A histidine on a helix, near an exposed strand and aspartate-rich loops, marks the site for this 64-residue minibinder on the endodeoxyribonuclease RusA from Actinomycetes. Every structure and binding outcome described here is computed, and none has been measured.

Target sequence: MDTATADTEATTYVVALPAGMKLLNANDRVHWRTRARITKALREAAAKSARDAHIPPMEQIRIQAVLHPHDKRRRDPHNWYPSYKAAIDGIVDAGVIPDDDGKHLISIEVVLGAPVRHTQIALRITPFGVES

Starting binder: QEYIFDASEFFKNNPKWSKAFENMMKIANEIVEKFKKDDDEYTFELYFEDGKPYLRIRRIPLKR

Predicted complex (target, then binder):
């Protein structure tokens, strides 16, 4: 029984946005038109990433929003929430879930990931089963 | 160590995550600033259980 793991059918899908994209941080002062432009770019990139990864449509999911910083300095990853929201809108656009309400998006967890060469965000998406 | 809060106020009259996300992160930021220690990491999860929303905050002490 070597290499046997818990036999779960749940798969984690990853929507990684291109490294080095301009991101939104809640603590930054950004003109609203610039914020709108960055939001749109993040949304479109997430939609493309989800489509390219062939992520199937699902009724209910859990999301882990991951910030991969470019160094090991301490960071509060929750402050990038405007970027995560834009990315989530993108996966809705791609049809991963029908809408970002509490019926379809069951949970969002925000975590700090391992450092990478260029700052990058990713959504780790796990199907959520509905008991009946 | 974790803390769980009723998140219903974040979704008052709005079932969408957009407003709840903003409010959740404001509260998370206040908690981090008030209780932050140099070595600790915090994870934040907003989730639904039985149709009701909750905010879970986990403090993960880092050992030096």
């Amino acid at each position: 029984m070597d290499t046997a793991t818990a036999d779960t059918e749940a798969t984690t899908y990853v929507v990684a946005l291109p490294a080095g994209m301009k991101l939104l941080n809640a603590n930054d002062r950004v003109h609203w038109r610039t914020r709108a432009r960055i939001t749109k770019a993040l949304r479109e990139a997430a939609a493309k990433s989800a489509r390219d990864a062939h992520i199937p449509p699902m009724e209910q999911i859990r999301i882990q929003a991951v910030l991969h910083p470019h160094d090991k300095r301490r960071r509060d990853p929750h402050n990038w929430y405007p970027s995560y929201k834009a990315a989530i809108d993108g996966i809705v656009d791609a049809g991963v879930i029908p809408d970002d309400d509490g019926k379809h998006l069951i949970s969002i967890e925000v975590v700090l990931g391992a450092p990478v060469r260029h700052t990058q965000i990713a959504l780790r998406i796990t199907p959520f089963g509905v008991e009946s | 160590q974790e803390y769980i809060f009723d998140a219903s106020e974040f979704f008052k009259n709005n079932p969408k995550w957009s407003k709840a996300f903003e409010n959740m992160m404001k509260i998370a930021n206040e908690i981090v600033e008030k209780f932050k220690k140099d070595d600790d990491e915090y994870t934040f999860e907003l989730y639904f259980e039985d149709g009701k929303p909750y905010l879970r905050i986990r403090r993960i002490p880092l050992k030096r």

At the start, the binder's second strand pairs with the target's exposed strand: binder Phe44, Leu46 and Phe48 form backbone hydrogen bonds with target Val110, Ile108 and Ile106, respectively. The binder's second helix lies across target His78, Tyr81 and Lys85. Mutations are always in the binder, and each variant is made from and compared with the parent, the best design so far.

## Variant 1

What happens with Asp38 to Gln, Glu45 to Met and Tyr47 to Trp?

Prediction: The variant ranks worse and is dropped. In the parent, loop residue Asp38 makes a backbone hydrogen bond to target Arg74, while strand residues Glu45 and Tyr47 rest against target Ser107. The variant cannot be placed reliably, so its contacts are unknown.

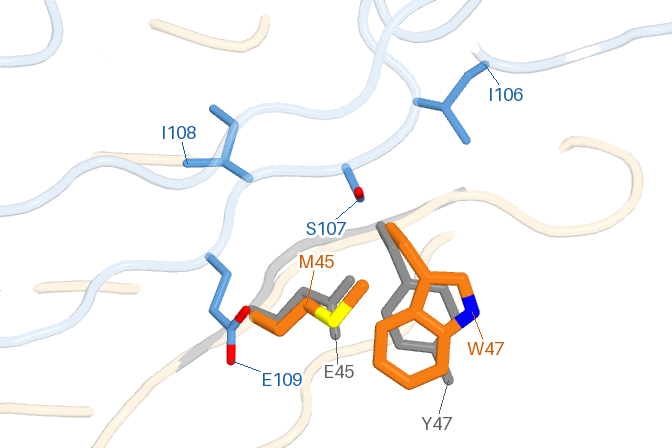
Glu45 to Met and Tyr47 to Trp near target Ser107 and Glu109, with old side chains gray, new ones orange and target residues blue. The close-ups each come from a single predicted structure, whose polar contacts are dashed; a bond that most other predictions lack is treated as absent in the text.

## Variant 2

How do Phe21 to Leu and Asp40 to Tyr fare?

Prediction: Predicted affinity rises, and this becomes the parent. On the binder helix, Phe21 met target Tyr81, Tyr84 and Ile108; Leu21 meets target Lys85 and Ile108. Binder Tyr40 has no lasting contact, and binder Asp38 loses its bond to target Arg74. A compact hydrophobic side chain may fit better at 21, though the two mutations cannot be separated.

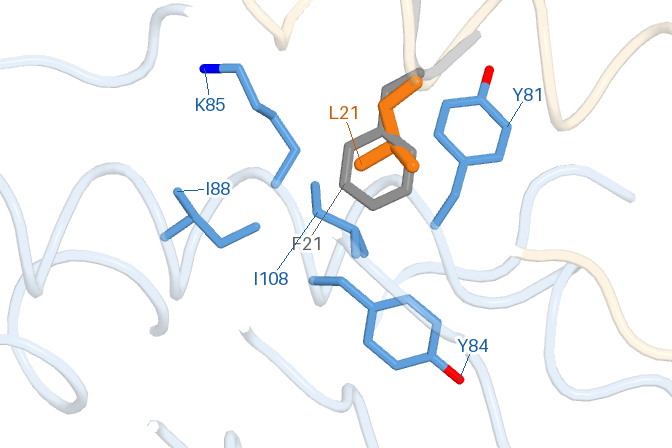
Phe21 to Leu among target Tyr81, Tyr84, Lys85 and Ile108.

## Variant 3

What follows from Lys16 to Glu, Asn29 to Ala and Phe48 to His?

Prediction: A large predicted loss, so the parent stays. Reversing the charge at loop position 16 removes a salt bridge to target Asp99, and Ala29 cannot keep the helix's hydrogen bond to target His78. His48 preserves strand pairing but no longer packs against target Ile106. Each could contribute.

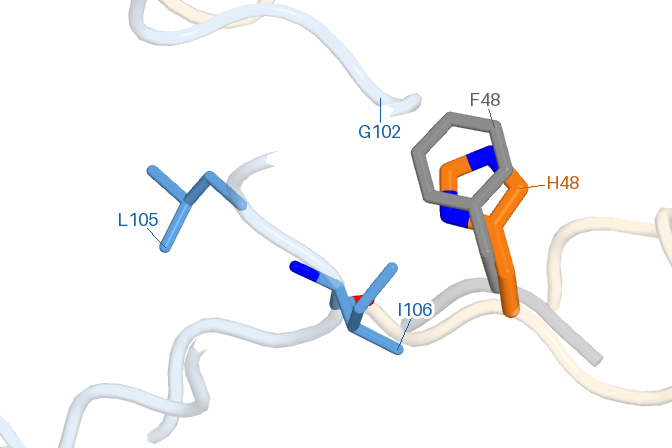
Phe48 to His beside target Gly102, Leu105 and Ile106.

## Variant 4

What do Trp17 to Tyr, Thr43 to Ser and Lys63 to Pro do?

Prediction: The set is predicted to stabilize the complex and is carried forward. On the helix, Tyr17 touches fewer target residues than tryptophan did, but keeps the bonds to target Asp100 and Leu105 and exchanges one to the target's Asp101 backbone for one to Ile106. Its hydroxyl may suit these backbone groups. Ser43 makes only faint contact and Pro63 no steady one, though either could act indirectly.

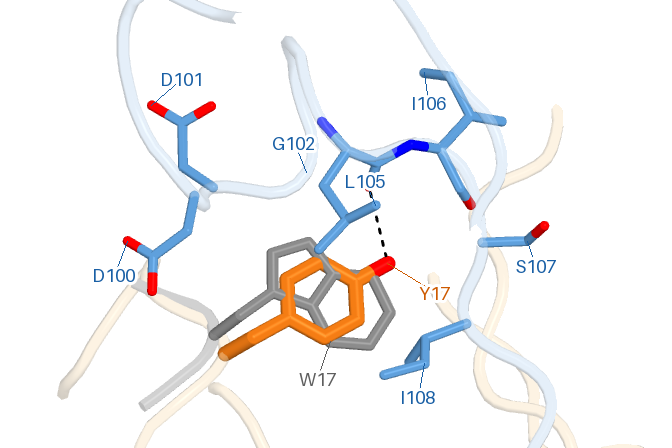
Trp17 to Tyr near target Asp100, Asp101, Leu105 and Ile106.

## Variant 5

What about Leu21 to Met, Ser43 to Thr and Phe48 to Leu?

Prediction: Predicted affinity falls sharply, and the parent stands. All three positions keep their partners, with Met21 still against target Tyr81 and Ile108. Binder Asn29 loses a hydrogen bond to target Asn79, but the contacts hardly explain so large a drop.

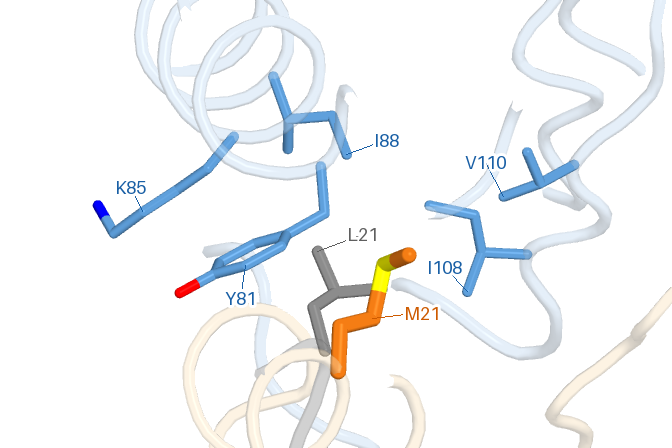
Leu21 to Met near target Tyr81 and Ile108.

## Variant 6

How does the complex respond to Leu21 to Tyr and Arg58 to Lys?

Prediction: The pair is computed to be unfavorable and is set aside. Tyr21 adds contact with target Tyr84, while Lys58, on the third strand, loses the salt bridge that arginine made with target Glu109. The bulkier ring or lysine's shorter reach may be responsible.

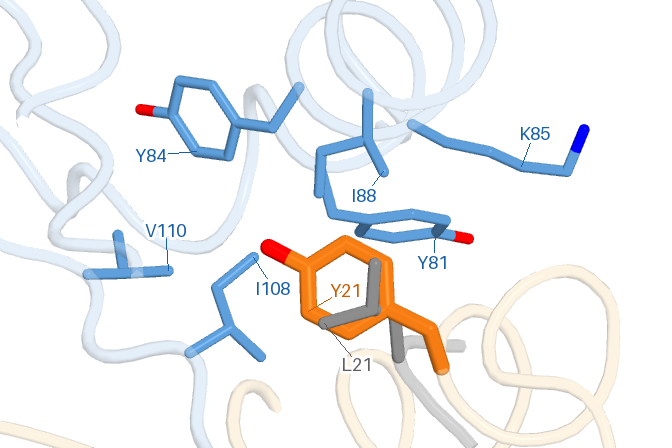
Leu21 to Tyr among target Tyr81, Tyr84 and Ile108.

## Variant 7

What comes of Lys16 to Arg, Ser43 to Asn and Phe48 to Pro?

Prediction: This ranks far worse and is discarded. No dependable bound arrangement emerges. In the parent, Phe48 pairs with the backbone of target Ile106; proline lacks an amide hydrogen and fits strands poorly, so it plausibly disrupts that pairing.

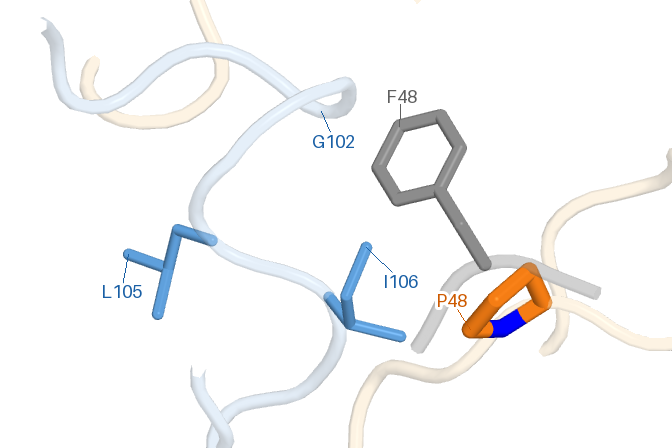
Phe48 to Pro beside target Gly102 and Ile106.

## Variant 8

What is the effect of Asn29 to Tyr and Phe44 to Ile?

Prediction: A predicted loss, leaving the parent in place. Ile44 keeps its backbone bond to target Val110 and touches target His78. Tyr29, however, gives up the hydrogen bonds to target His78 and Asn79, which suggests that a small amide suits this polar spot.

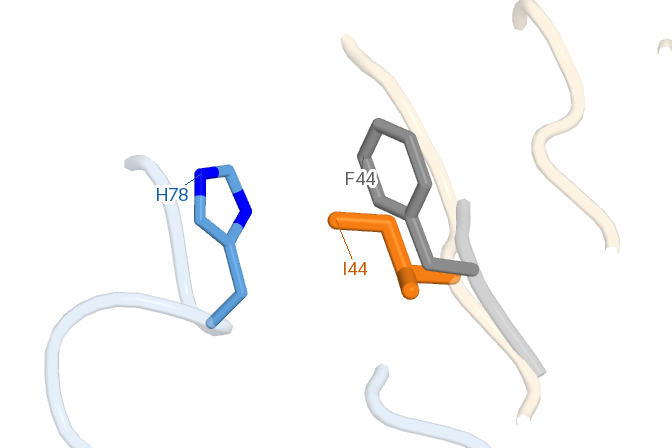
Phe44 to Ile next to target His78.

## Variant 9

Where do Tyr17 to Pro and Asn29 to Gln lead?

Prediction: The pair is predicted to destabilize the complex greatly and is not kept. Pro17 rests against target Asp100 and Asp101 but loses tyrosine's hydrogen bonds and its hydrophobic contact with target Leu105 and Ile108. The longer Gln29 bonds to target Asn27 in place of His78 and Asn79. Both changes may loosen the helix's hold.

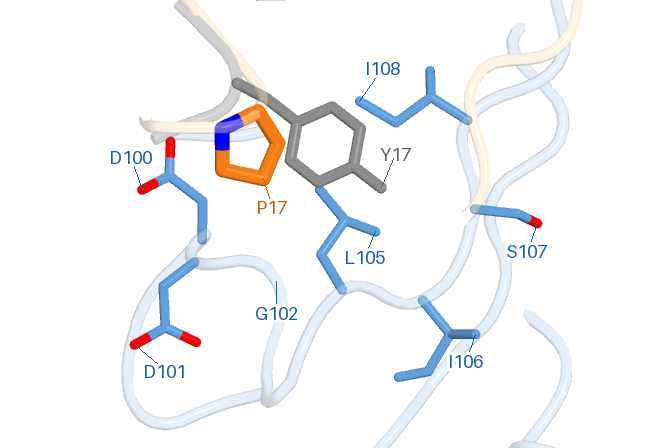
Tyr17 to Pro near target Asp100, Asp101, Leu105 and Ile108.

## Variant 10

How do Leu21 to Arg, Ser43 to Ala and Phe48 to Tyr compare with the parent?

Prediction: Predicted affinity falls steeply, so the parent remains. The model finds no trustworthy placement. Leu21 lay against target Tyr81 and Ile108, and putting a charge in that hydrophobic setting is one likely cost.

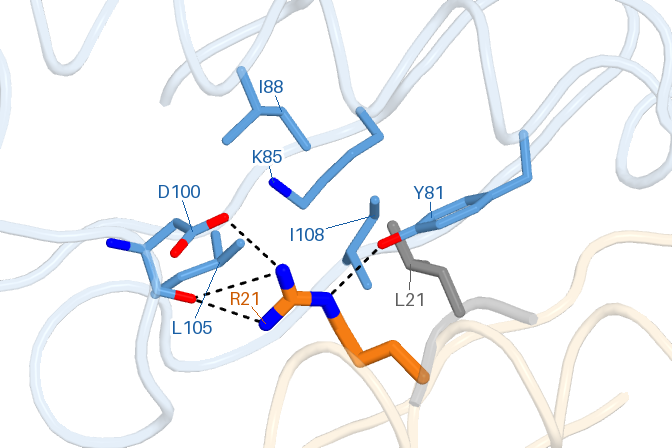
Leu21 to Arg near target Tyr81, Lys85 and Ile108.

## Variant 11

What results from Leu21 to Val, Phe44 to Ala and Glu45 to Lys?

Prediction: The set is computed to be strongly unfavorable and is dropped. Its position on the target is uncertain. Binder Glu45 had a salt bridge to target Arg62 and a hydrogen bond to target Ser107. Lysine would forfeit the bridge, while the other mutations remove hydrophobic bulk.

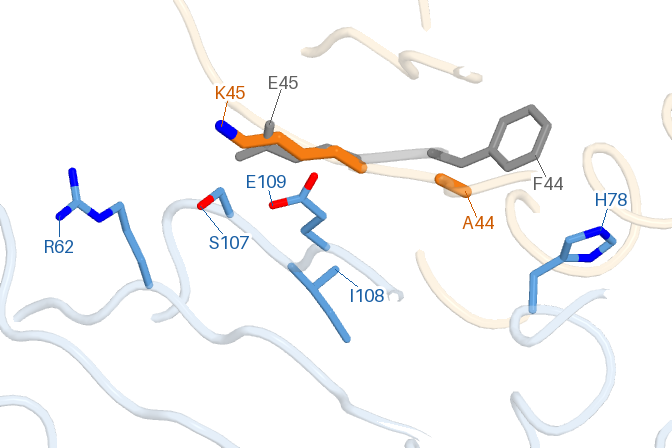
Glu45 to Lys and Phe44 to Ala near target Arg62, His78, Ser107 and Glu109.

## Variant 12

What happens with Lys36 to Arg and Tyr42 to Phe?

Prediction: The variant ranks better and becomes the parent. Lys36 had no persistent contact, whereas Arg36 reaches from its loop to form a salt bridge with target Asp76 and lies against target Arg74 despite their like charges. That may explain the gain, although strand position 42, without steady contact before or after, could matter through the binder's fold.

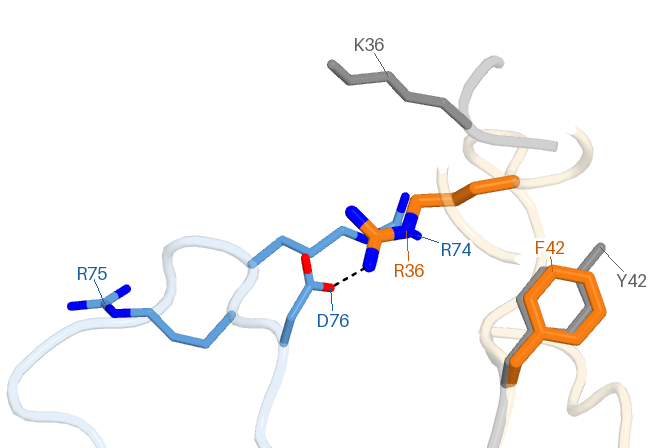
Lys36 to Arg and Tyr42 to Phe with target Arg74, Arg75 and Asp76, the old binder overlaid on the new pose.

## Variant 13

What do Ser18 to Glu, Asp38 to Gln and Phe48 to Thr do?

Prediction: They bring a large predicted loss and are not retained. Positions 18 and 38 keep similar contacts. Thr48 still pairs with target Ile106 but no longer reaches target Gly102, hinting that the side chain matters as well as the backbone.

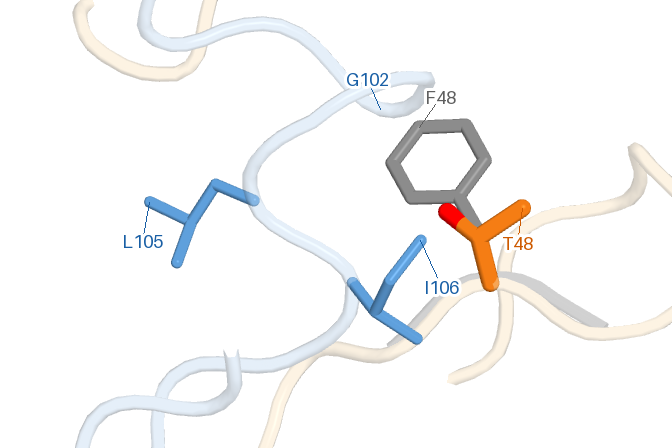
Phe48 to Thr beside target Gly102 and Ile106.

## Variant 14

How do Asn29 to Lys, Glu41 to Thr and Leu62 to Ile fare?

Prediction: Predicted affinity falls, and the parent is unchanged. Lys29 leaves target His78 and Asn79 for target Asn27. On the strand, Thr41 loses glutamate's salt bridge to target Arg74, although loop residue Ile62 settles against that arginine. Either lost interaction might account for the result.

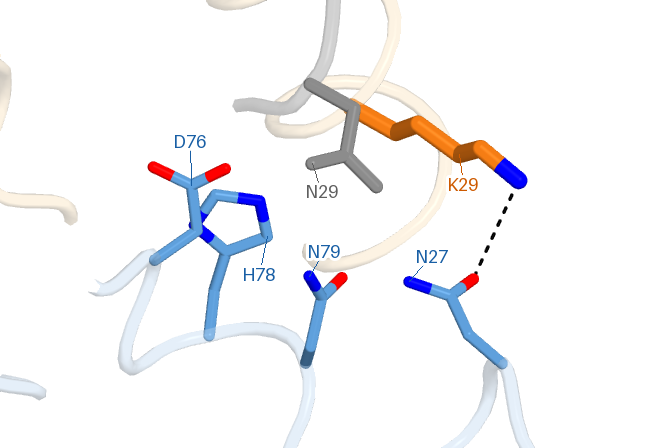
Asn29 to Lys near target Asn27, His78 and Asn79.

## Variant 15

What about Tyr17 to Trp, Arg36 to Lys and Asp39 to Gly?

Prediction: The variant ranks far worse and is set aside. Trp17 adds packing with target Asp100 and Ser107, Lys36 loses the salt bridge to target Asp76, and loop position 39 still has no steady partner. Broader contact at 17 evidently does not guarantee a better design.

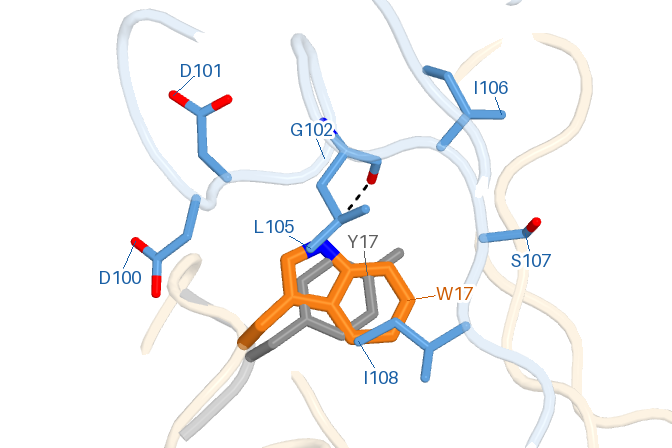
Tyr17 to Trp near target Asp100, Leu105 and Ser107.

## Variant 16

What follows from Tyr17 to Trp and Leu21 to Phe?

Prediction: Restoring these starting residues is predicted to destabilize the complex markedly, so the parent stays. Both touch more of the target, with Phe21 adding target Tyr84 and Val110, yet binder Asn29 loses its bonds to target His78 and Asn79. The larger rings may shift the helix.

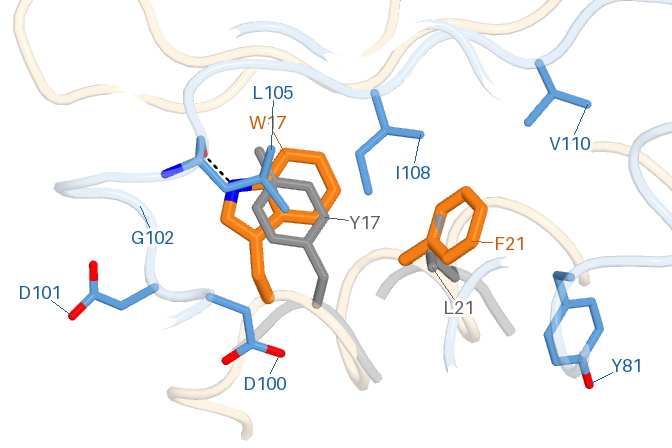
Tyr17 to Trp and Leu21 to Phe near target Tyr81, Asp100, Ile108 and Val110.

## Variant 17

What comes of Pro15 to Gly, Glu41 to Thr and Leu62 to Ile?

Prediction: A predicted gain, and a new parent. Glu41 bridged to target Arg74 but sat near the like charge of target Asp76. Neutral Thr41 hydrogen-bonds to that aspartate and the target's Arg75 backbone, and touches target Leu112. Ile62 leans on target Arg74, Gly15 only grazes the target, and binder Arg36 loses its salt bridge. Variant 14 shared two of these mutations, so Lys29 probably hurt there, Gly15 helps here, or both.

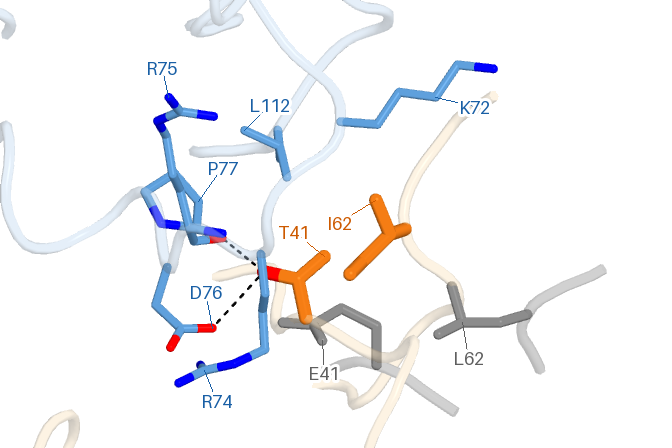
Glu41 to Thr and Leu62 to Ile near target Arg74, Arg75, Asp76 and Leu112.

## Variant 18

What is the effect of Leu21 to Phe, Arg36 to Met and Thr41 to Lys?

Prediction: The combination is computed to be highly unfavorable and is discarded. Phe21 adds contact with target Ile88, but Met36 lets go of target Arg74. Lys41 still touches target Leu112 while losing the hydrogen bonds to target Arg75 and Asp76, which may need a short polar side chain.

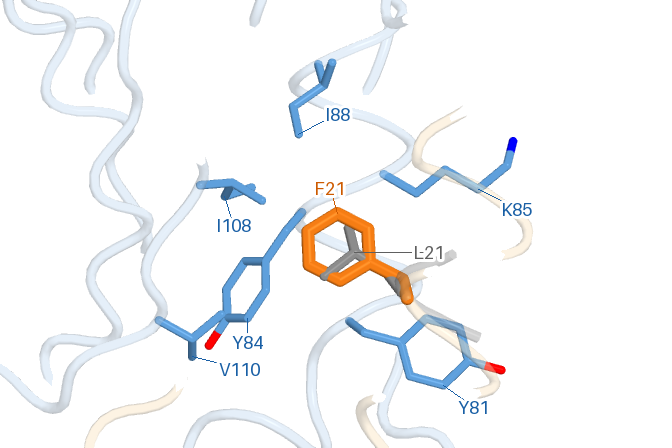
Leu21 to Phe among target Tyr81, Ile88 and Ile108.

## Variant 19

Where do Phe44 to Met, Leu46 to Thr and Ile62 to Tyr lead?

Prediction: Predicted affinity falls a long way, and the parent is kept. Strand pairing survives, and Tyr62 gains contacts with target Arg75 and Leu112. However, Met44 no longer touches target Pro77, and binder Ser18 loses a hydrogen bond to target Asp100. Polar Thr46 may also weaken the binder's core, though the contacts cannot show this.

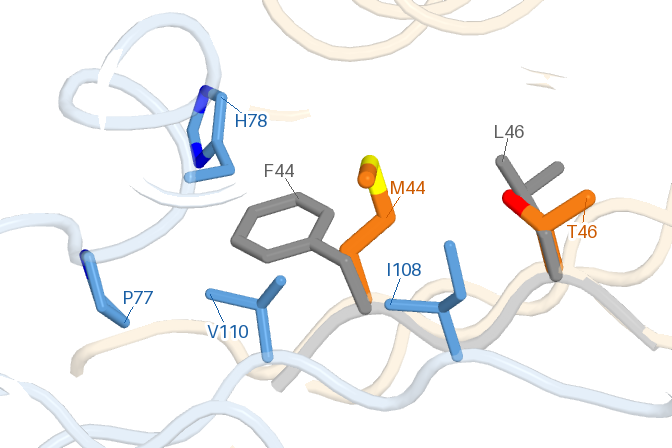
Phe44 to Met and Leu46 to Thr near target Pro77, His78, Ile108 and Val110.

## The resulting design

Variant 17 is the best overall and ranks far better than the start in these predictions. It carries the mutations of variants 2, 4, 12 and 17.

Final binder: QEYIFDASEFFKNNGKYSKALENMMKIANEIVEKFRKDDYTFSFELYFEDGKPYLRIRRIPIPR

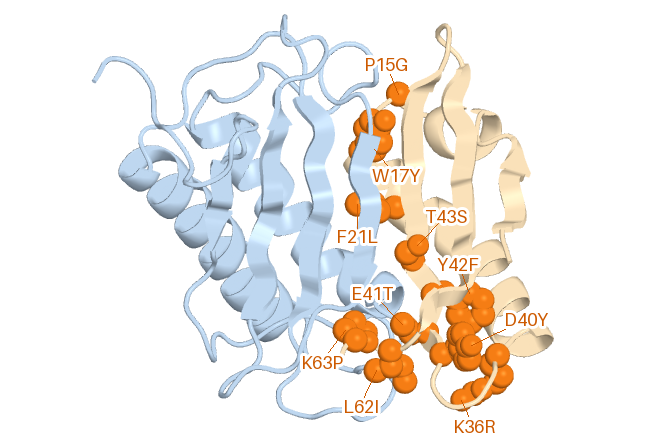
The whole final complex, with the target pale blue, the binder pale orange and side chains that differ from the start as orange spheres.

## What does this target want from a binder?

Every variant combined mutations, so preferences at single positions are inferences. The predictions favor a strand paired with target Ile106, Ile108 and Val110, bearing hydrophobic side chains at binder Phe48, Leu46 and Phe44. Every variant that replaced Phe48 ranks far worse.

On the binder helix, they favor Tyr17 for hydrogen bonds to the target backbone, medium-sized Leu21 against target Tyr81 and Ile108, and the short amide of Asn29 at target His78. Around the rim, they favor binder Lys16 and Arg58 opposite target Asp99 and Glu109, a small neutral Thr41 beside target Asp76, and binder Arg36 and Ile62 against target Arg74.

The predictions argue against proline at binder positions 17 and 48, rings or a positive charge at 21, replacing Asn29, and reversing the charge at 16 or 45. They also discourage adding bulk merely to touch more of the target, especially where hydrogen bonds are lost in exchange.